# A nanobody against a Mesotoga AB hydrolase-1 domain protein

Our target is an AB hydrolase-1 domain-containing protein from unclassified Mesotoga.

Target sequence, possibly a single domain: MKNSVLAVIALLSTSLFAQDVPELYSAPVKKVQVGEIEMAYKVFGKGSPLLMIAGYGSPLESWDPYVVSALSKEFTVIVFDNRGIGRSTTSNATPSIELFAKGAADLVRTIGFEKVSVMG

Starting nanobody, numbered sequentially: QVQLVESGGGLVQAGGSLRLSCAASGRTSSIYAMGWFRQAPGKEREIVGAIDWEEGSTYYADSVRGRVTISRDYAQNTVYLQMNSLKPEDTAVYYCAADIVYTNLEPLGERNFDYWGQGTQVTVSS

Backbone model:
């Protein structure tokens, strides 16, 4: 049983509203310790693991949910907030591309994936 | 990086009840769902049921529907399988499993689960 709105619309037990919400928004956020920071992420979909790295300053919700939904049909999508963004914390470390790349790689390993494809 | 340990298995008379527990440790924050599976002698491992870790929604295989209940304890990172009206055909090794990828709890197979316990034996005597 999905939610109570079903009883109002069609007497059907299927949840039309749960199916209308993109997984990018409906998947629960998870948080995990990566080095000195806590990183927020979501993992959904079915297929080969795909890490999606948003542009600088962009939280995981910044992706187009239609694009992400299409990808999640073929991939297990991993989206995340990089250090200092969204629900992720930061540290006193000097920002650099190398630091952000290491954080992303460490996240992937920490949550249980050994090899992922990457897109940005 | 999730370890799962089942307990509560044993010998029980037909018609009896048994409660299995599965304690999760390690990187448990990555868990989206927990499931129970069983493997009877000479048979393939089959799902018994599953629970969405965040919302608590449950799924049960038809073979056990109405006789089992899955619940969870957030504070102890533990999932339970309460089994009632046990039959000799319920004799199996019961496995706990954890899923780190978000999916709805519709038809789950063992390939949806990433981490597995060692199993606990349940024997139902007639």
């Amino acid at each position: 049983m999905k939610n109570s709105v079903l009883a109002v619309i069609a007497l059907l037990s299927t949840s039309l509203f749960a199916q209308d919400v993109p997984e990018l928004y409906s998947a629960p956020v998870k948080k995990v310790q990566v080095g000195e920071i806590e990183m927020a992420y979501k993992v959904f979909g079915k297929g080969s693991p795909l890490l999606m790295i948003a542009g600088y300053g962009s939280p995981l919700e910044s992706w187009d949910p239609y694009v992400v939904s299409a990808l999640s049909k073929e991939f297990t999508v991993i989206v995340f907030d990089n250090r200092g963004i969204g629900r992720s914390t930061t540290s006193n470390a000097t920002p650099s591309i190398e630091l952000f790349a290491k954080g992303a790689a460490d996240l992937v390993r920490t949550i249980g994936f050994e090899k992922v494809s990457v897109m940005g | 990086q999730v370890q799962l340990v089942e307990s509560g298995g044993g010998l029980v008379q037909a018609g009896g009840s048994l409660r299995l527990s599965c304690a999760a440790s390690g990187r448990t924050s990555s868990i989206y769902a927990m499931g129970w599976f069983r493997q009877a002698p000479g048979k393939e491992r089959e799902i018994v049921g599953a629970i969405d870790w965040e919302e608590g929604s449950t799924y049960y295989a038809d073979s056990v529907r109405g006789r089992v209940t899955i619940s969870r304890d957030y504070a102890q990172n533990t999932v339970y399988l309460q089994m009632n009206s046990l039959k000799p055909e319920d004799t199996a090794v019961y496995y706990c499993a954890a899923d780190i990828v978000y999916t709805n709890l519709e038809p789950l197979g063992e390939r949806n689960f990433d981490y597995w316990g060692q199993g606990t034996q349940v024997t139902v005597s007639s």

All structures and binding effects here are computed, and only experiments could confirm them.

## CDR1 and the region around target K46

If we make S30→E in the binder's CDR1, the model says it will bind the target worse. The serine only grazes target K30 and Y41, and the glutamate variant cannot be placed with confidence. An acid near a lysine sounds attractive, but this spot may not suit a longer side chain. We keep serine.

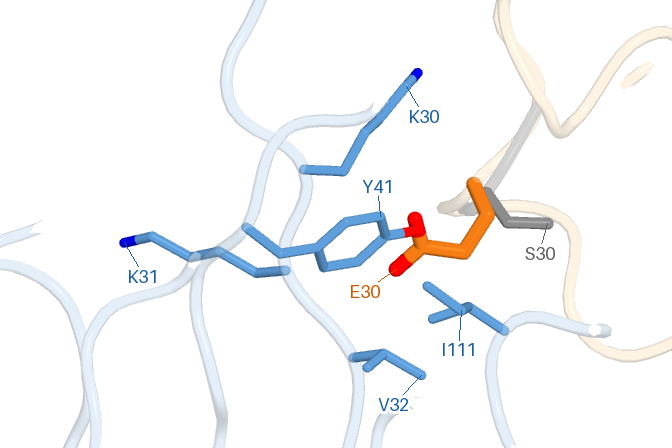
S30→E laid onto the earlier pose near target K30, Y41 and I111, with the old side chain gray, the new one orange and target residues blue. Only one of the repeated predictions is pictured each time, with dashes for its possible hydrogen bonds; the text follows the consensus of the predictions, so the two can differ.

Should N112→D be made in CDR3, predicted recognition of the target improves greatly. Asparagine hardly reaches target K46, while aspartate, nearly the same shape but negatively charged, forms a salt bridge with it. That charge pairing is the likely reason for the gain. This variant becomes the current lead.

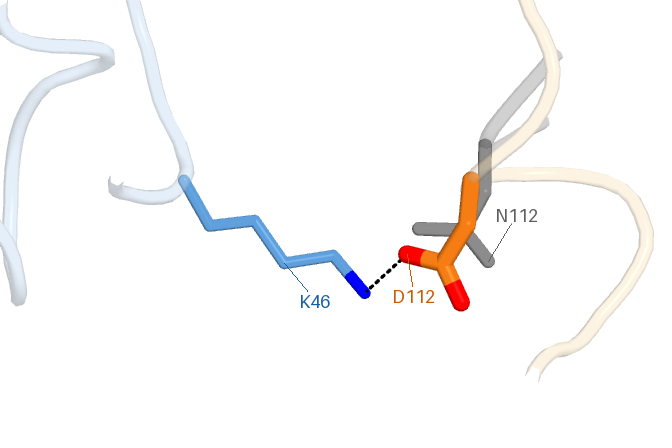
N112→D beside target K46.

When I31→Y is introduced into CDR1 of the current lead, modelled binding declines sharply. Isoleucine hydrogen-bonds to target K30 through its backbone, which tyrosine could also do. But the variant has no reliable pose, so the contacts cannot tell us why it suffers. Isoleucine stays.

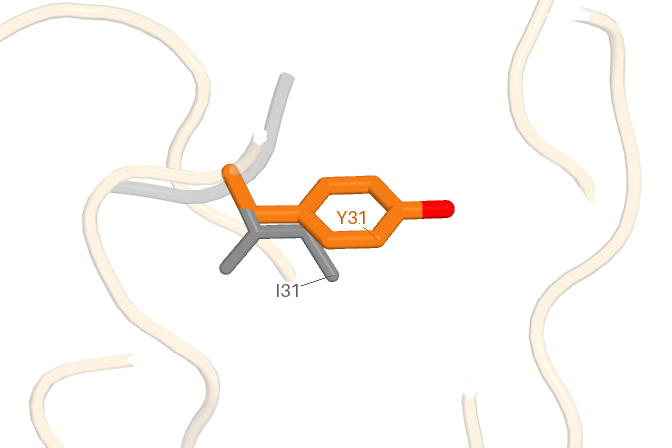
Close-up of I31→Y, with no target residue near enough to draw.

Next we evaluate S30→Q, and the prediction is strongly unfavorable. Serine lies lightly against target K30, Y41 and I111; with glutamine, the model finds no dependable arrangement. Since a neutral side chain also loses here, length looks a more likely problem than charge. We keep the current lead.

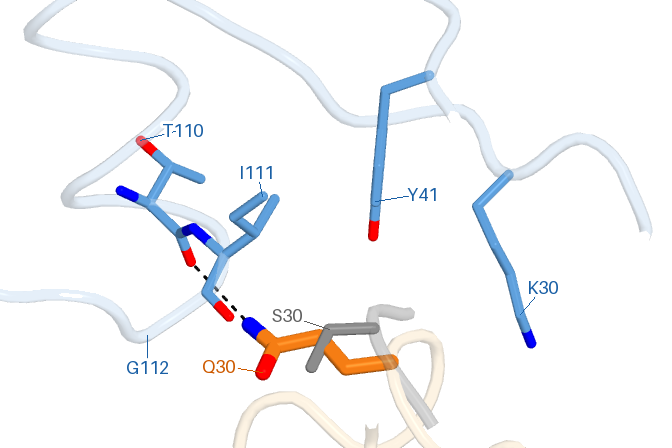
S30→Q among target K30, Y41, T110, I111 and G112.

## Around the target's P28 loop and V43 strand

If we make Y102→W + P107→E, both in CDR3, the binder is expected to bind better. Tyrosine 102 rests on target A27 and P28 and makes a backbone-to-backbone hydrogen bond with V43. Tryptophan keeps all this and extends to S26, while binder S30 settles against target I111. Position 107 has no lasting contact before or after. The broader ring plausibly covers more of the loop, but we cannot separate the two mutations, and both enter the current lead.

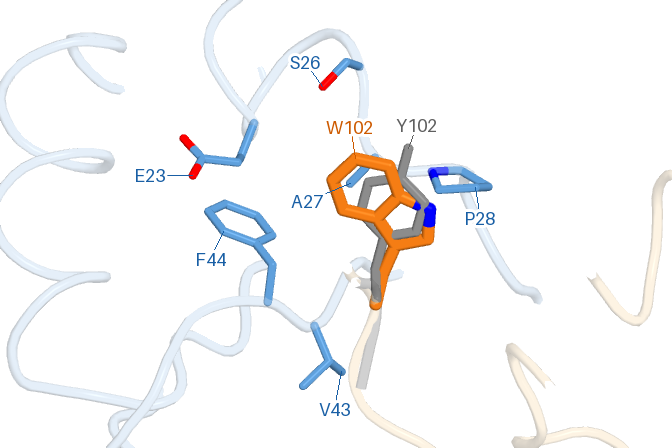
Y102→W with target S26, A27, P28, V43 and F44.

Should Y32→L be made in CDR1, computed recognition deteriorates badly. Look at what this tyrosine does: it lies against target P28 and K30 and hydrogen-bonds to the backbone of P28 and V43. Leucine, with no polar group on its side chain, retains only the K30 contact. Binder S30 gains a hydrogen bond to the target I111 backbone and W102 touches target F44, but that evidently does not compensate. Tyrosine stays.

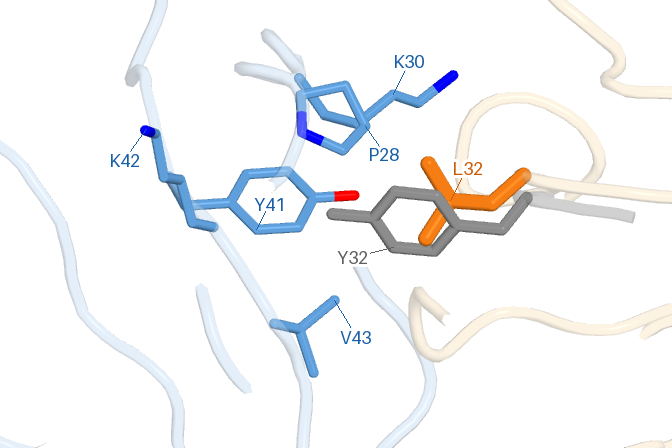
Y32→L near target P28, K30 and V43.

When V101→Q goes into CDR3, predicted binding falls steeply. Valine nestles against target V43, F44 and T76, a largely nonpolar strand surface. Glutamine holds only V43, and binder I100 loses target G112, although binder R27 picks up a hydrogen bond to the target T110 backbone. A long polar side chain seems a poor match for this patch, so we keep valine.

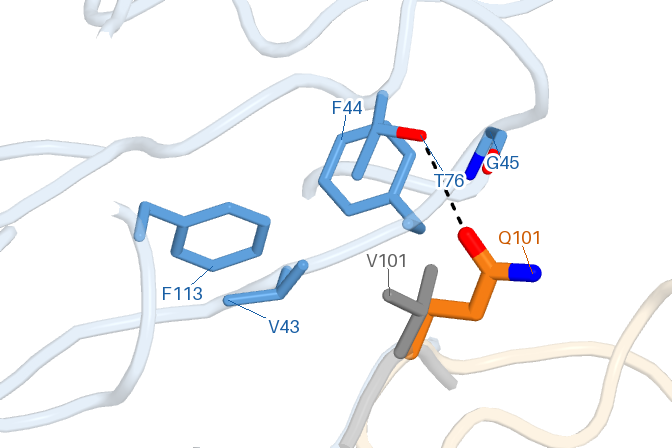
V101→Q against target V43, F44, T76 and F113.

We evaluate Y32→V + I100→L together, and the computed verdict is strongly unfavorable. In the current lead, Y32 bonds to the target backbone and I100, in CDR3, leans on target G112 and F113. The variant yields no trustworthy pose. Losing the tyrosine might be enough to explain that, so we learn little about leucine at 100. Neither mutation is kept.

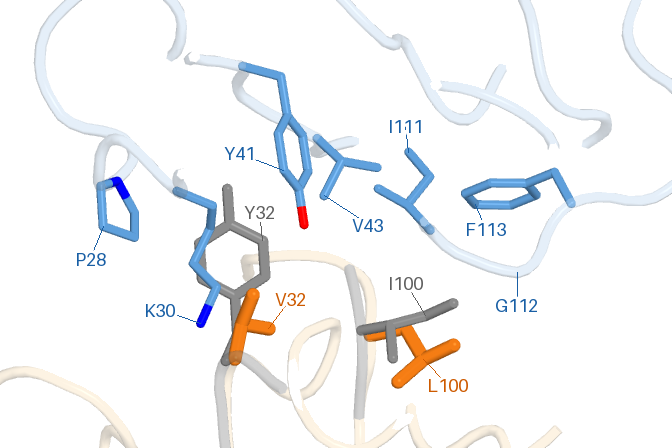
Y32→V + I100→L with target P28, K30, V43, G112 and F113.

If we make Y32→M, the binder is predicted to bind worse. Methionine still touches target K30, but gives up the packing on P28 and the hydrogen bonds to P28 and V43. The setback is milder than with leucine, although the contacts do not show why. The current lead stands.

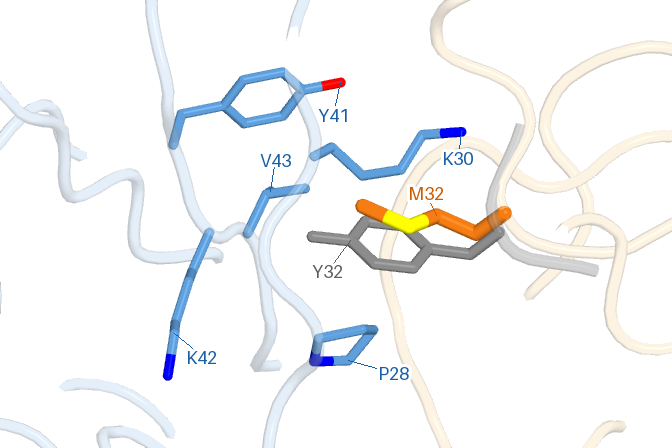
Y32→M near target P28, K30 and V43.

## The target's K46 and R109–F113 region

Should D112→N + Y115→L be made in CDR3, modelled recognition deteriorates. In the current lead's model, D112 only brushes target K46, and Y115 only brushes target G112. Neither replacement holds a stable contact. This fits the earlier benefit of a negative charge at 112, though the leucine may share responsibility. We take neither forward.

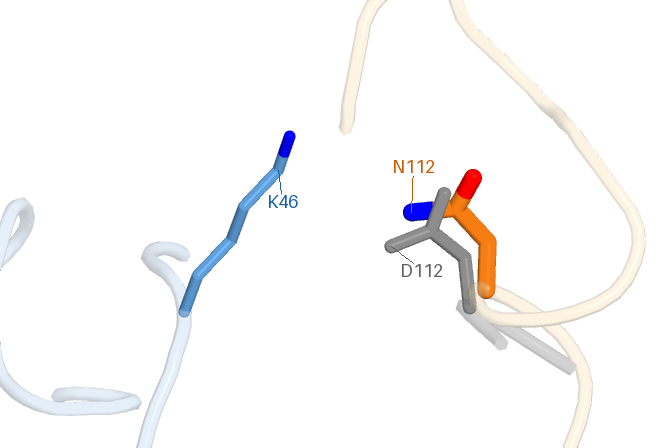
D112→N beside target K46.

When S30→K + I100→Q is introduced, expected binding drops sharply. The binder's new lysine keeps serine's contact with target I111 and adds a hydrogen bond to its backbone. Glutamine at 100 stays on target F113 but loses G112. Either a long side chain at 30 or a polar one at 100 could be responsible, and we leave both behind.

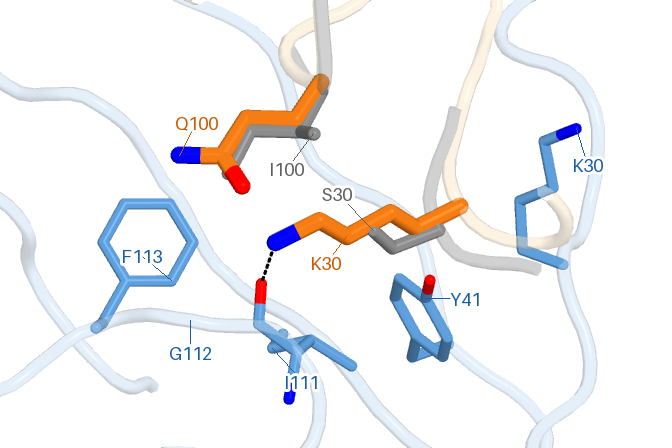
S30→K + I100→Q with target K30, Y41, I111, G112 and F113.

## CDR1 along the target's K30 strand

We evaluate R27→H + S29→M in CDR1, and the prediction is about neutral. Arginine rests against target T110, whereas histidine hydrogen-bonds to that residue's backbone. Methionine preserves serine's bond to target K30, which uses the binder's main chain. These positions appear fairly tolerant, but with no clear gain the current lead is unchanged.

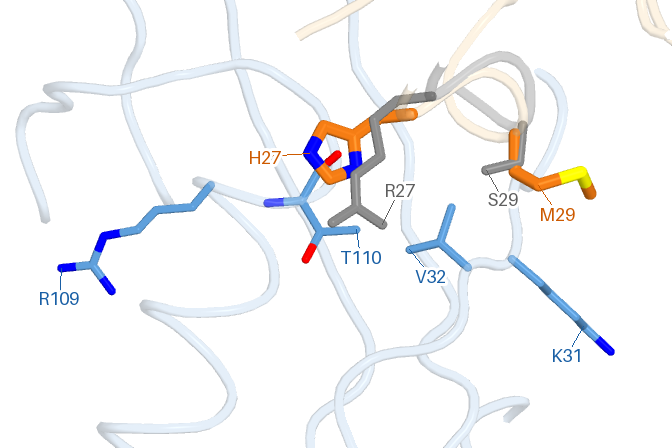
R27→H + S29→M near target K31, V32, R109 and T110.

If we make Y32→V alone, the model expects much worse binding. Valine touches target K30 but loses P28 and V43, and binder I100 slips off target G112. So this mutation can cause a large loss without I100→L, presumably because valine is too short and cannot supply tyrosine's hydrogen bonds. We keep tyrosine.

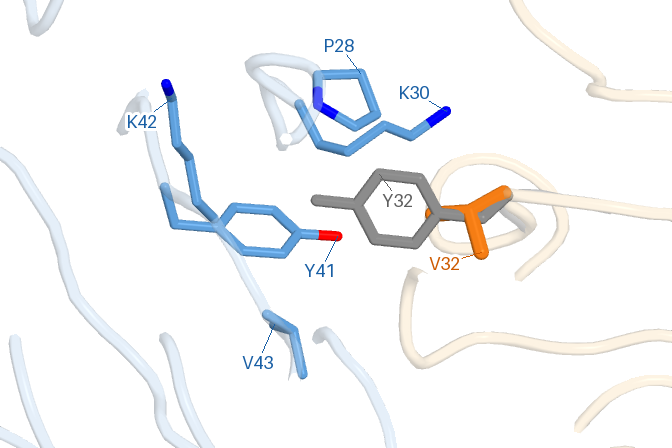
Y32→V near target P28, K30 and V43.

Should S29→F + Y32→H be made, predicted recognition deteriorates severely. Phenylalanine keeps the backbone bond to target K30 and adds packing on target V32, T110 and I111. Histidine is aromatic and polar, but shorter than tyrosine, and retains only K30. Given the other variants at 32, I suspect the histidine, though phenylalanine is not tested alone. Neither is adopted.

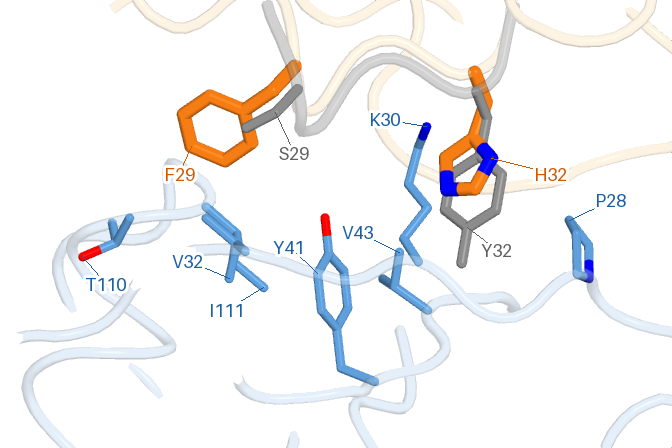
S29→F + Y32→H with target P28, K30, V32, V43, T110 and I111.

When Y32→R is introduced, computed binding declines drastically. Arginine has length and hydrogen-bond donors, yet no convincing pose emerges to compare with tyrosine's hold on target P28, K30 and V43. It may lack the right shape, and its positive charge would sit near target K30. Tyrosine stays.

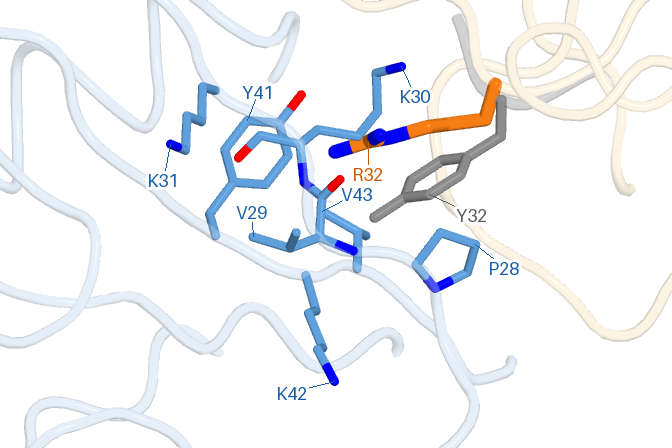
Y32→R laid onto the earlier pose near target P28, K30, Y41 and V43.

We evaluate I31→Y again, now in a lead carrying W102 and E107, and the prediction is favorable. Tyrosine makes the same backbone bond to target K30 as isoleucine. The gains are nearby: binder R27 meets target G112, and binder S30 hydrogen-bonds to the target I111 backbone. Perhaps the mutation reseats CDR1, although the contacts do not explain why it lost so heavily before. This variant becomes the current lead.

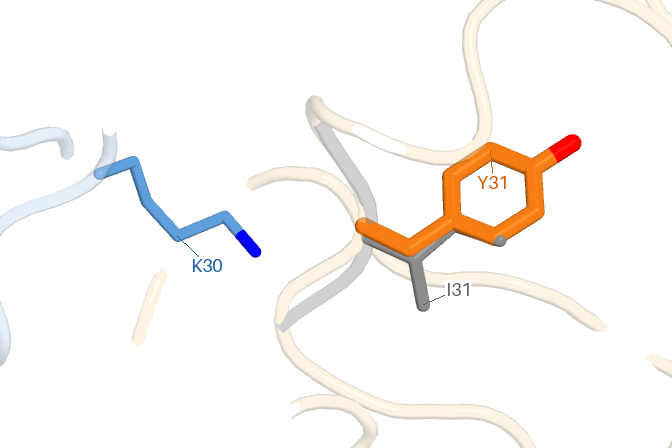
I31→Y beside target K30.

## CDR3 beside target K46

If we make R111→E in CDR3, the binder is predicted to bind about equally well. Arginine has no persistent target contact, while glutamate forms a salt bridge with target K46. Binder D112 already pairs with that lysine in the current lead, so another acid may add little. We keep arginine.

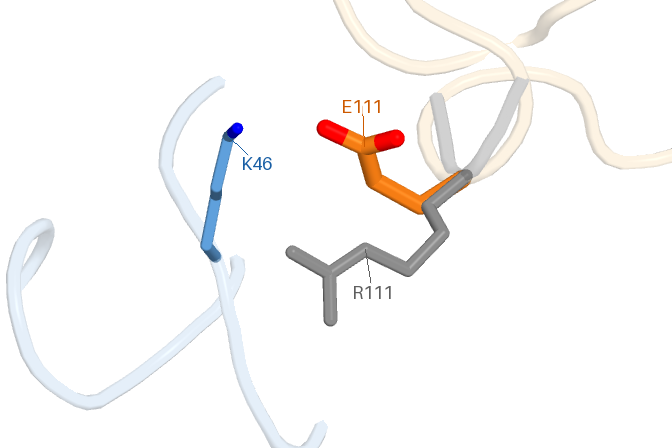
R111→E beside target K46.

## The whole interface

The best design carries I31→Y + Y102→W + P107→E + N112→D. It is predicted to bind far better than the starting nanobody, with a confidently modelled interface.

Final sequence: QVQLVESGGGLVQAGGSLRLSCAASGRTSSYYAMGWFRQAPGKEREIVGAIDWEEGSTYYADSVRGRVTISRDYAQNTVYLQMNSLKPEDTAVYYCAADIVWTNLEELGERDFDYWGQGTQVTVSS

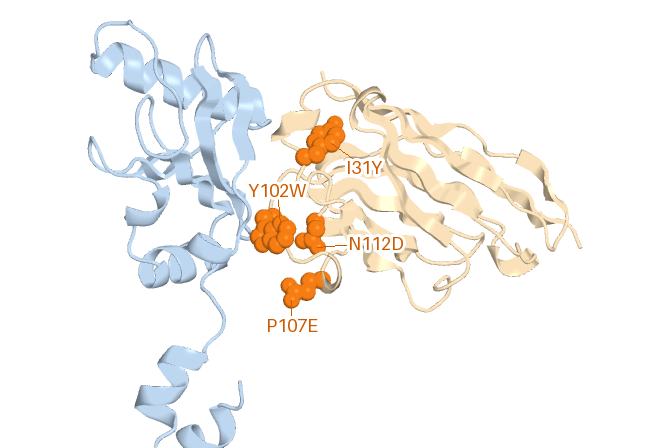
The final complex, with the target pale blue, the binder pale orange and side chains that differ from the start as orange spheres.

So what does this target want? The predictions favor tyrosine at binder position 32, with a ring to lie on target P28 and K30 and a hydroxyl to reach the target backbone. Every variant that replaces it loses ground. In CDR3, they favor compact nonpolar V101 on target V43, F44 and T76, and keeping I100 on G112 and F113. At 102, they favor a large aromatic over target A27 and P28, with its backbone bonded to V43, although tryptophan is tested only together with E107.

The predictions also favor an acid facing target K46, supplied by binder D112, with no clear benefit from another at 111. Binder E54, never varied, forms a salt bridge with target K30. That same target residue receives backbone bonds from binder positions 29 and 31, where tyrosine at 31 is favored only in the design carrying W102 and E107.

Finally, the predictions favor keeping binder position 30 small, avoiding glutamine at 101 and possibly 100, and never trading the Y32 hydrogen bonds for extra packing elsewhere.